# A nanobody on the N-terminal helix of a cytidine deaminase

Our target is the cytidine deaminase from Roseimaritima, and the binder is a nanobody, numbered here sequentially along its chain.

Target sequence: MPAPQPSPPQLAELIDAALDARRRAYAPYSRFAVGAAIRTVGGQIFQGCNVENASSGVGICAERTAGVAAVAAGEQEWQAIAIALRGGGTPCGVCRQFLSEFAAELTVISVDAAAPEHPYRVFQLAELYPHGFTRRDLAPSATSATSPPGDPPRNRS

Starting nanobody sequence: QVQLQESGGGLVQAGSSLRLACAATGSISSVSTMGWYRQAPGKQRGMVAIIARFGITSYADSVKGRFTISRDNAKNTVYLQMNSLKPEDTATYYCHAIVRTRLFNVLRSSDYWGQGTQVTVSS

Backbone model:
């Protein structure tokens, strides 16, 4: 069942948690700190921040940090995520795929951490990541039949 | 534990102003969101205004433009400036605080409420 959107108090709390988590980011190479906070369907909040590495492929984004914390605590159904960074922004493609595994309908809140009033925008994950790779794309009955010209390929394998 | 102490209520005429204050004491380093809720007789308690630690605010539609919430994080005190008061604003006003604590890999939230302070707006 789809989760209701956060109420105004819940939204404020979630944004605050993302801003708080951002303060703990480990971003010495890019100097670009990101914080994230996930609200589960049950109302718990899990925070995360980006953790960079000298080898850039080893780093982990704030969204995935928050998500793995939630899963490790046994929480796999998510209502919303707030993401706080300078200038605002939306998840990268890797993080969009990650989030889509756990929530078909996820409210995504993009927070400008640098502005004094912390303006924010609200998206649904499906707006940001339409036609994402899902477990249905792993089904054995999927065919390799040729699509009409112009159809996109499957976006992951 | 957190205790909330409200002040500033009273009886005023319509069109007047009041300023409510709520101070949080106790384990205050974990206080995240503070705000005001109100309840008139026979009504459900409803949000009036909230302010998060980092300044995000939200207001009930009925008070936008008339009420302003502010917060002194050093004192863990929240203020509600209520201008252009109407008889419909008559209610018991409750301070509310959300305390967040980190327990292992989860952020837990607990709600705390004040005793309430009466605001009565006469015609």
């Amino acid at each position: 069942m789809p989760a209701p959107q956060p109420s105004p108090p819940q939204l404020a709390e979630l944004i605050d948690a993302a801003l708080d988590a951002r303060r703990r980011a480990y971003a010495p190479y890019s100097r670009f700190a990101v914080g994230a906070a996930i609200r589960t369907v049950g109302g718990q909040i899990f925070q995360g921040c980006n953790v960079e590495n000298a080898s850039s492929g080893v780093g982990i984004c704030a969204e995935r940090t928050a998500g793995v914390a939630a899963v490790a605590a046994g929480e796999q159904e998510w209502q919303a995520i707030a993401i706080a960074l300078r200038g605002g922004g939306t998840p990268c493609g890797v993080c969009r795929q990650f989030l889509s595994e756990f929530a078909a309908e996820l409210t995504v809140i993009s927070v400008d951490a640098a502005a004094p009033e912390h303006p924010y925008r609200v998206f649904q994950l499906a707006e940001l990541y339409p036609h994402g790779f899902t477990r249905r794309d792993l089904a054995p009955s999927a065919t390799s039949a040729t699509s009409p010209p112009g159809d996109p390929p499957r976006n992951r394998s | 534990q957190v205790q909330l102490q409200e002040s500033g209520g009273g009886l005023v005429q319509a069109g007047s102003s009041l300023r409510l204050a709520c101070a949080a004491t106790g384990s205050i380093s974990s206080v995240s969101t503070m705000g005001w809720y109100r309840q008139a007789p026979g009504k459900q308690r409803g949000m009036v205004a909230i302010i998060a630690r980092f300044g995000i605010t939200s207001y009930a539609d009925s008070v936008k433009g008339r009420f302003t919430i502010s917060r002194d994080n050093a004192k863990n005190t929240v203020y509600l400036q209520m201008n252009s008061l109407k008889p419909e604003d008559t209610a018991t006003y409750y301070c509310h605080a959300i305390v967040r604590t980190r327990l292992f890999n989860v952020l837990r939230s607990s709600d705390y409420w004040g005793q309430g302070t009466q605001v009565t707006v006469s015609s």

All the structures and outcomes you'll hear about were computed by a structure prediction model that scored the interface; none has been tested at the bench.

## CDR2 on the helix, CDR3 by the strand

The first round made two edits together: Phe54 to Tyr in CDR2 and Val106 to Gly in CDR3. Scoring of the pair against the target placed it above the parent sequence, a plain predicted gain, so both edits were carried forward. Phe54 had rested against the target's Asp16, Leu19, Asp20 and Arg23, while its backbone hydrogen-bonded to the target's Asp16 and His118. Tyr54 kept all of that and added hydrogen bonds to the target's Asp20 and Arg23. Over in CDR3, Val106 had sat against the target's Phe46, and Gly106 made only slight contact there and with Ile45. The tyrosine hydroxyl probably suited those charged neighbors, but the edits came together, so neither can claim the gain.

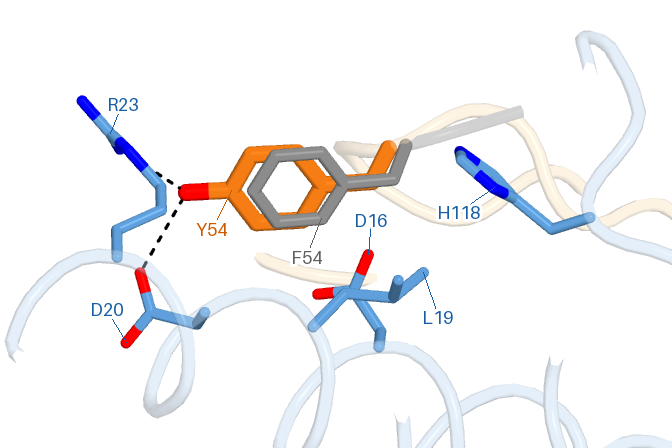
Phe54 to Tyr, with the old side chain in gray, the new one in orange and the target's Asp16, Leu19, Asp20, Arg23 and His118 in blue. Each close-up shows one of several predicted models, with close polar atoms joined by dashes; the text follows the consensus of the predictions, so the two can differ.

The next round returned to the same CDR2 residue, with Tyr54 to Asn. In simulations of the complex, this variant was predicted to bind far less favorably than the parent sequence, and the edit was dropped. Tyr54 had been lying over the target's Leu19 while hydrogen-bonding to Asp20 and Arg23. For Asn54 the model gave no reliable placement, so there are no new contacts to compare. A likely reason is size: asparagine is polar too, but it is much smaller and has no aromatic ring to cover that stretch of helix.

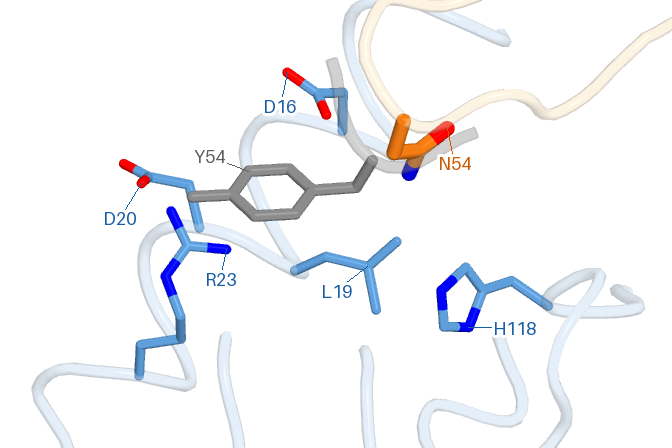
Tyr54 to Asn, shown with the target's Asp16, Leu19, Asp20, Arg23 and His118.

## CDR1 and CDR3 around Glu13

Then came CDR1, with Thr33 to Lys. With lysine in the sequence, predicted affinity was far lower, and the parent sequence stood. Thr33 had been a close neighbor of the target's Glu13, touching it and hydrogen-bonding to it through both backbone and side chain. On charge alone, you might expect a lysine to enjoy sitting beside a glutamate. But the model could not place Lys33 with any confidence, and my inference is that a long, charged chain was too much for a position that had held a small one.

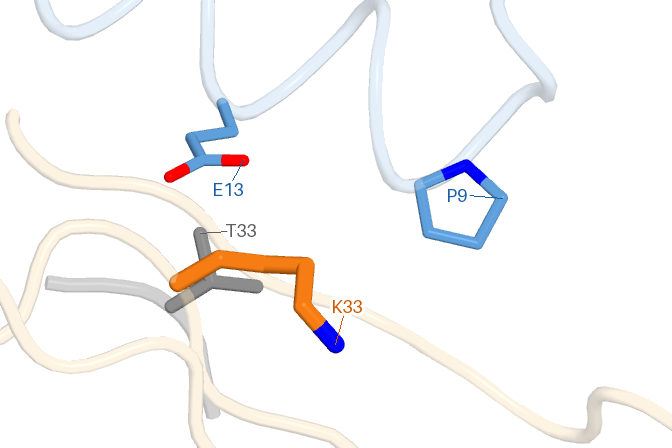
Thr33 to Lys, shown with the target's Pro9 and Glu13.

The following round took Arg100 to His in CDR3, close to the same glutamate. So, the histidine variant versus the parent sequence: the variant was predicted to bind tighter, by a plain margin, and His100 was carried forward. Arg100 had formed salt bridges with the target's Glu13 and Asp16 and lay against Ala17. His100 gave those up for a hydrogen bond and close contact with Glu13. Around it, the binder's Ser109 gained a hydrogen bond to Glu13 and Asn105 settled against the target's Phe46, while Ser32 and Thr33 lost their hydrogen bonds to Glu13. That is a trade rather than a clear profit, so the contacts don't really explain the gain. Histidine's smaller size may have helped.

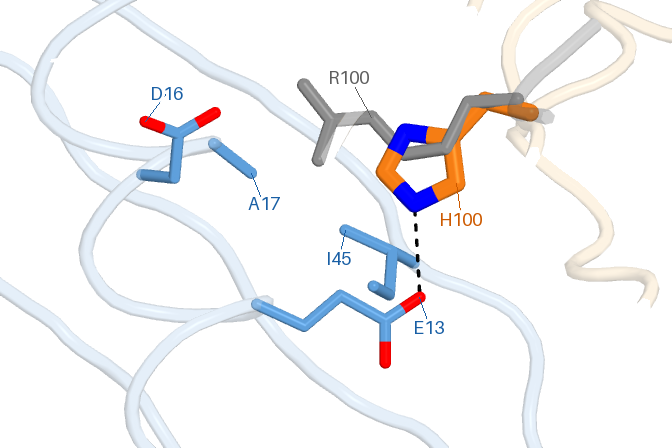
Arg100 to His, shown with the target's Glu13, Asp16, Ala17 and Ile45.

## CDR2 along the prolines and Asp16

Back in CDR2, the edit was Ile50 to Arg. The substitution was predicted to reduce affinity for the target, and by a large margin, so isoleucine stayed. Ile50 had rested on the target's Pro9. Arg50 actually reached both Pro8 and Pro9, yet nearby the binder's Met47 came away from Pro9 and Ile56 from the target's Ala12. Arginine brought a charge to a nonpolar patch and found no acidic partner there, which probably counted against it.

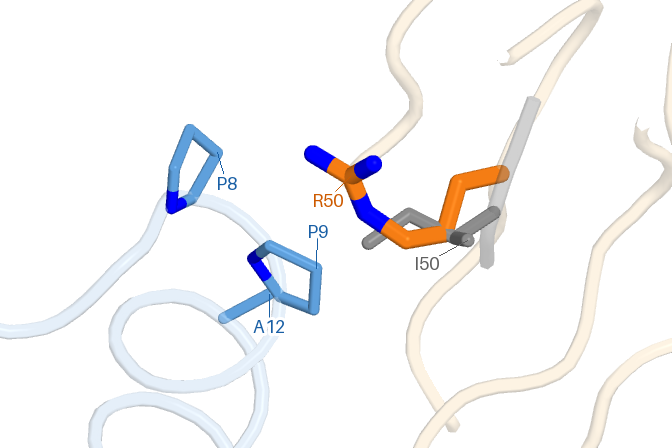
Ile50 to Arg, shown with the target's Pro8, Pro9 and Ala12.

Two neighboring edits came next, Arg53 to His and Tyr54 to Asn. Scoring placed the pair far below the parent sequence, so neither was kept. Arg53 had held salt bridges with the target's Asp16 and Asp20, plus a backbone hydrogen bond to Asp16; His53 made only slight contact with Asp16. Asn54 kept to Asp16 and lost the target's Leu19, Asp20, Arg23 and His118. Asparagine had already fared badly here alone, so the missing aromatic ring is a reasonable suspect, though this pair can't say what the histidine added.

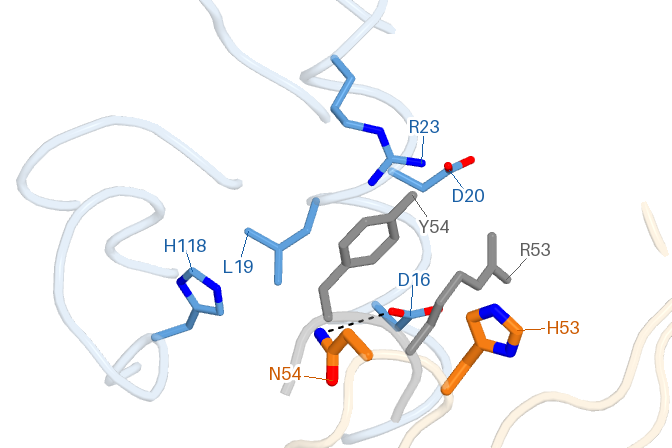
Arg53 to His and Tyr54 to Asn, shown with the target's Asp16, Leu19, Asp20, Arg23 and His118.

The next edit was Ala52 to Met. In simulations of the complex, this variant was predicted to bind far less favorably than the parent sequence, which was retained. Ala52 had sat snugly against the target's Asp16. Met52 touched more of the target, reaching Ala12 and Ile15 as well, but the surroundings paid for it: the binder's Met47 and Ile50 both left Pro9, and Tyr54 lost its backbone hydrogen bond to Asp16. The bulkier side chain probably pushed the loop out of its fit.

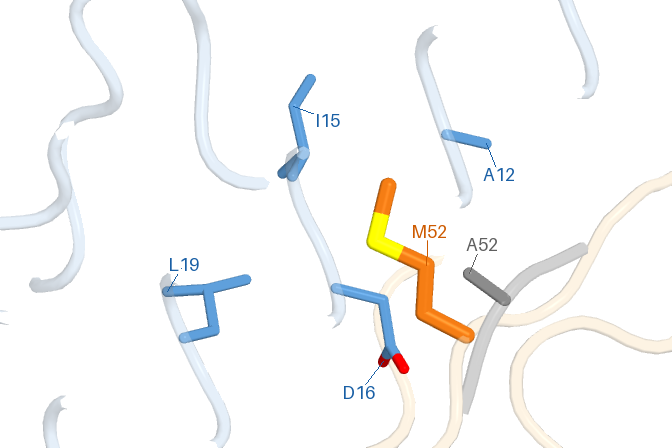
Ala52 to Met, shown with the target's Ala12, Ile15, Asp16 and Leu19.

## From the prolines to the strand

This round paired Ile50 to Val in CDR2 with Arg102 to Tyr in CDR3. Once both were in the sequence, affinity was predicted to be far lower, and both were set aside. Val50 still rested on the target's Pro9, as Ile50 had. Arg102 had been hydrogen-bonded to the target's Gln47, with a like charge, Arg24, uncomfortably close; Tyr102 only grazed Asp20 and Gln47. Elsewhere, the binder's Arg53 lost its salt bridge with Asp20, and Asn105 and Met47 lost their contacts with Phe46 and Pro9. The damage was spread out, and nothing here tells us which edit began it.

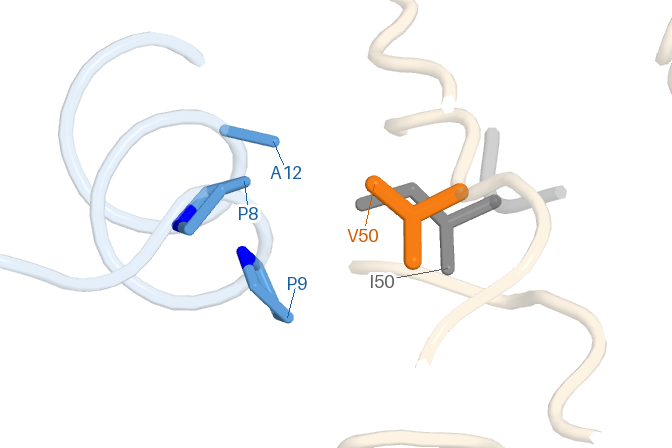
Ile50 to Val, shown with the target's Pro8, Pro9 and Ala12.

Further along CDR3, Asn105 to Asp and Leu107 to Tyr went in together. So, this double variant versus the parent sequence: it was predicted to bind much more weakly, and the parent sequence was unchanged. Leu107 had paired backbone to backbone with the target's Ile45 and laid its side chain on Ile45 and Gln47. Tyr107 kept the backbone pairing but not the side-chain contact. Asp105 swapped the target's Phe46 and Ala69 for Ala73, and the binder's Arg53 lost its salt bridges at a distance. Losing leucine's nonpolar contact may have hurt, but the two edits can't be separated.

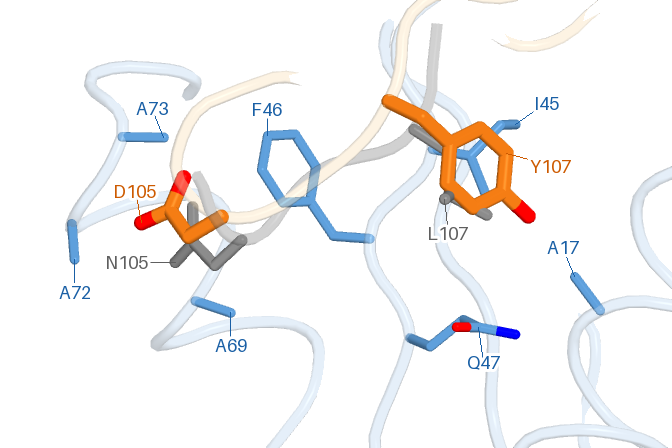
Asn105 to Asp and Leu107 to Tyr, shown with the target's Ala17, Ile45, Phe46, Gln47, Ala69, Ala72 and Ala73.

Next, Tyr54 to Asn returned, this time with Gly106 to Met. The combination was predicted to reduce affinity for the target severely, and it was not adopted. Tyr54 had its usual broad contact with the helix, and Gly106 had only brushed the target's Ile45 and Phe46. Neither new residue could be placed reliably. The result fits asparagine being too small for position 54, but methionine's share remains unknown.

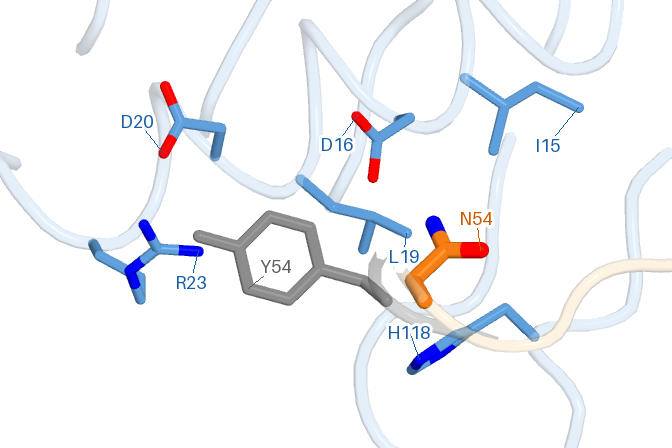
Tyr54 to Asn, shown with the target's Ile15, Asp16, Leu19, Asp20, Arg23 and His118.

## CDR1 and CDR2 over the start of the helix

CDR1 came up again with Thr33 to Val. Scoring of this edit placed it above the parent sequence, a plain predicted improvement, and Val33 was carried forward. By this stage Thr33 was making only slight contact with the target's Ala12 and Glu13; Val33 sat firmly against both. The binder's Ile50 also gained Pro8, while Met47 let go of Pro9. Valine is about threonine's size but nonpolar, which probably suited the neighboring alanine.

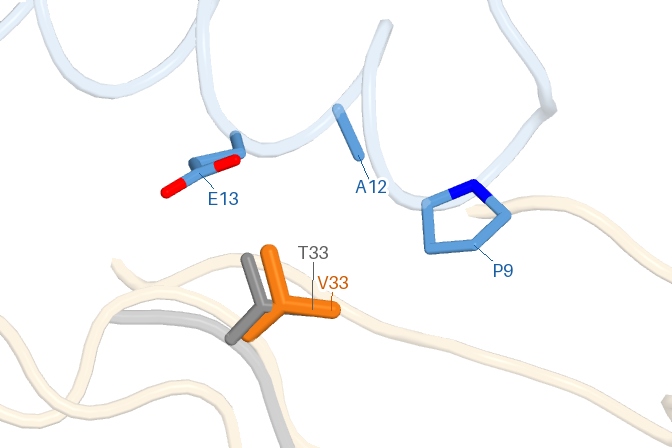
Thr33 to Val, shown with the target's Pro9, Ala12 and Glu13.

Then a CDR2 pair: Ile50 to Thr and Arg53 to Lys. In simulations of the complex, the double variant was predicted to bind less favorably than the parent sequence, a plain loss, and it went no further. Ile50 had covered the target's Pro8 and Pro9, and Thr50 scarcely met Pro9. Lys53 kept the backbone hydrogen bond to the target's Asp16 but not arginine's salt bridge. Threonine's smaller, more polar side chain may have served the prolines poorly, though lysine could have contributed.

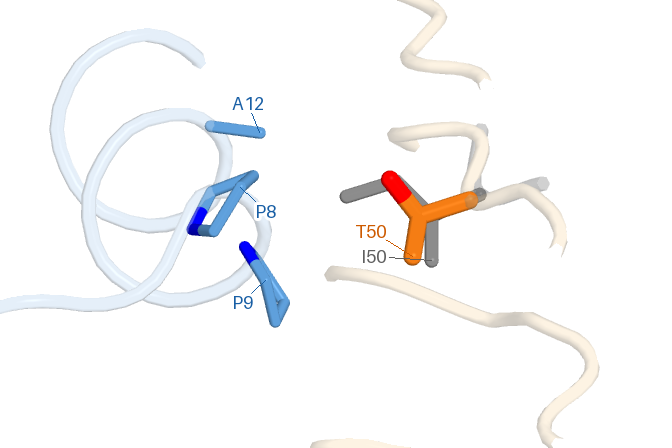
Ile50 to Thr, shown with the target's Pro8, Pro9 and Ala12.

## Around the edges, and Asp16 again

Thr57 to Lys was tried at the end of CDR2. With lysine there, predicted affinity was about unchanged, so the parent sequence kept its threonine. Thr57 had no steady contact with the target, and Lys57 formed a salt bridge with the target's Glu117. Perhaps that bridge was too exposed to add much.

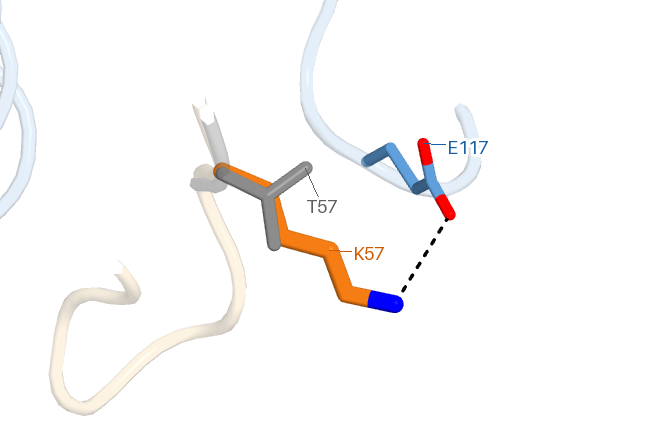
Thr57 to Lys, shown with the target's Glu117.

In CDR3, the edit was Leu103 to Tyr. So, tyrosine versus the parent sequence: the two were predicted to bind about the same, and leucine stayed. Leu103 had no steady contact with the target, and Tyr103 did little more than graze Gln44, which fits so small an effect.

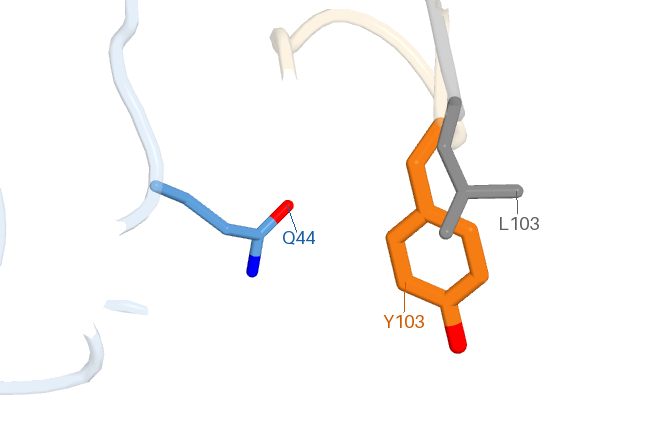
Leu103 to Tyr, shown with the target's Gln44.

Arg53 to His was then tried by itself. The substitution was predicted to be roughly neutral for affinity, and it was not carried forward. Arg53 had a salt bridge and a backbone hydrogen bond with the target's Asp16; His53 kept only the backbone bond, while the binder's Ile56 gained contact with Leu19. The backbone bond, which survived, may matter more here than the side chain's charge.

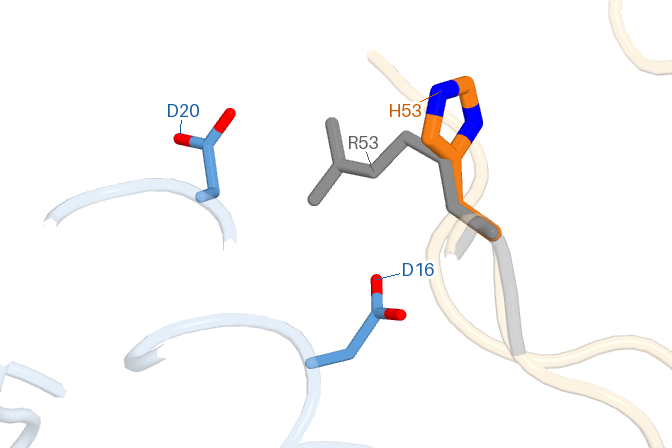
Arg53 to His, shown with the target's Asp16 and Asp20.

## The design that came out on top

The overall best was the parent sequence as it stood after Thr33 to Val. It carries Val33, Tyr54, His100 and Gly106, and is predicted to be far better than the start.

Final nanobody sequence: QVQLQESGGGLVQAGSSLRLACAATGSISSVSVMGWYRQAPGKQRGMVAIIARYGITSYADSVKGRFTISRDNAKNTVYLQMNSLKPEDTATYYCHAIVHTRLFNGLRSSDYWGQGTQVTVSS

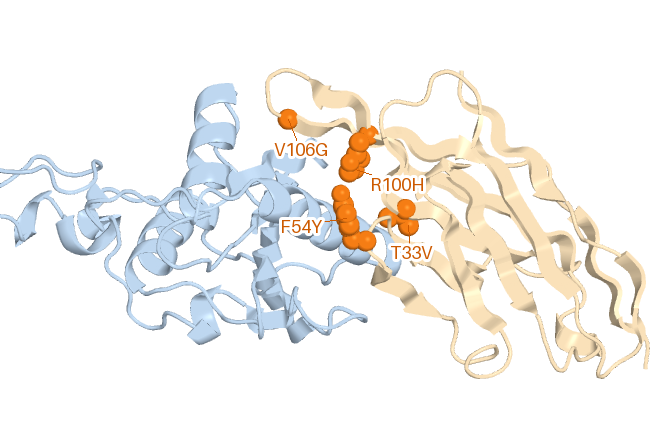
The whole final complex, with the target in pale blue, the binder in pale orange and the side chains that differ from the start as orange spheres.

## What this target wants from a binder

The predictions favor a binder that lies along the target's helix from Pro8 to Arg23 and also grips the strand at Ile45 to Gln47. Position 54 carries much of that: it wants a large aromatic, with tyrosine the best seen, and asparagine should be avoided. Position 50 wants a nonpolar side chain on the prolines. Arginine failed there alone; valine and threonine failed only in company, so their cases are less certain. Position 52 should stay small, since methionine disturbed its neighbors.

Near Glu13, position 33 favors compact, nonpolar valine over lysine, and position 100 favors histidine over arginine, so adding positive charge beside an acid is no sure route to a gain. At position 53, histidine did about as well as arginine, while lysine was never tested alone. At the strand, leucine at 107 looks worth keeping and glycine at 106 is acceptable, but both were changed only alongside other edits. Positions 57 and 103 tolerated change and offered little in return.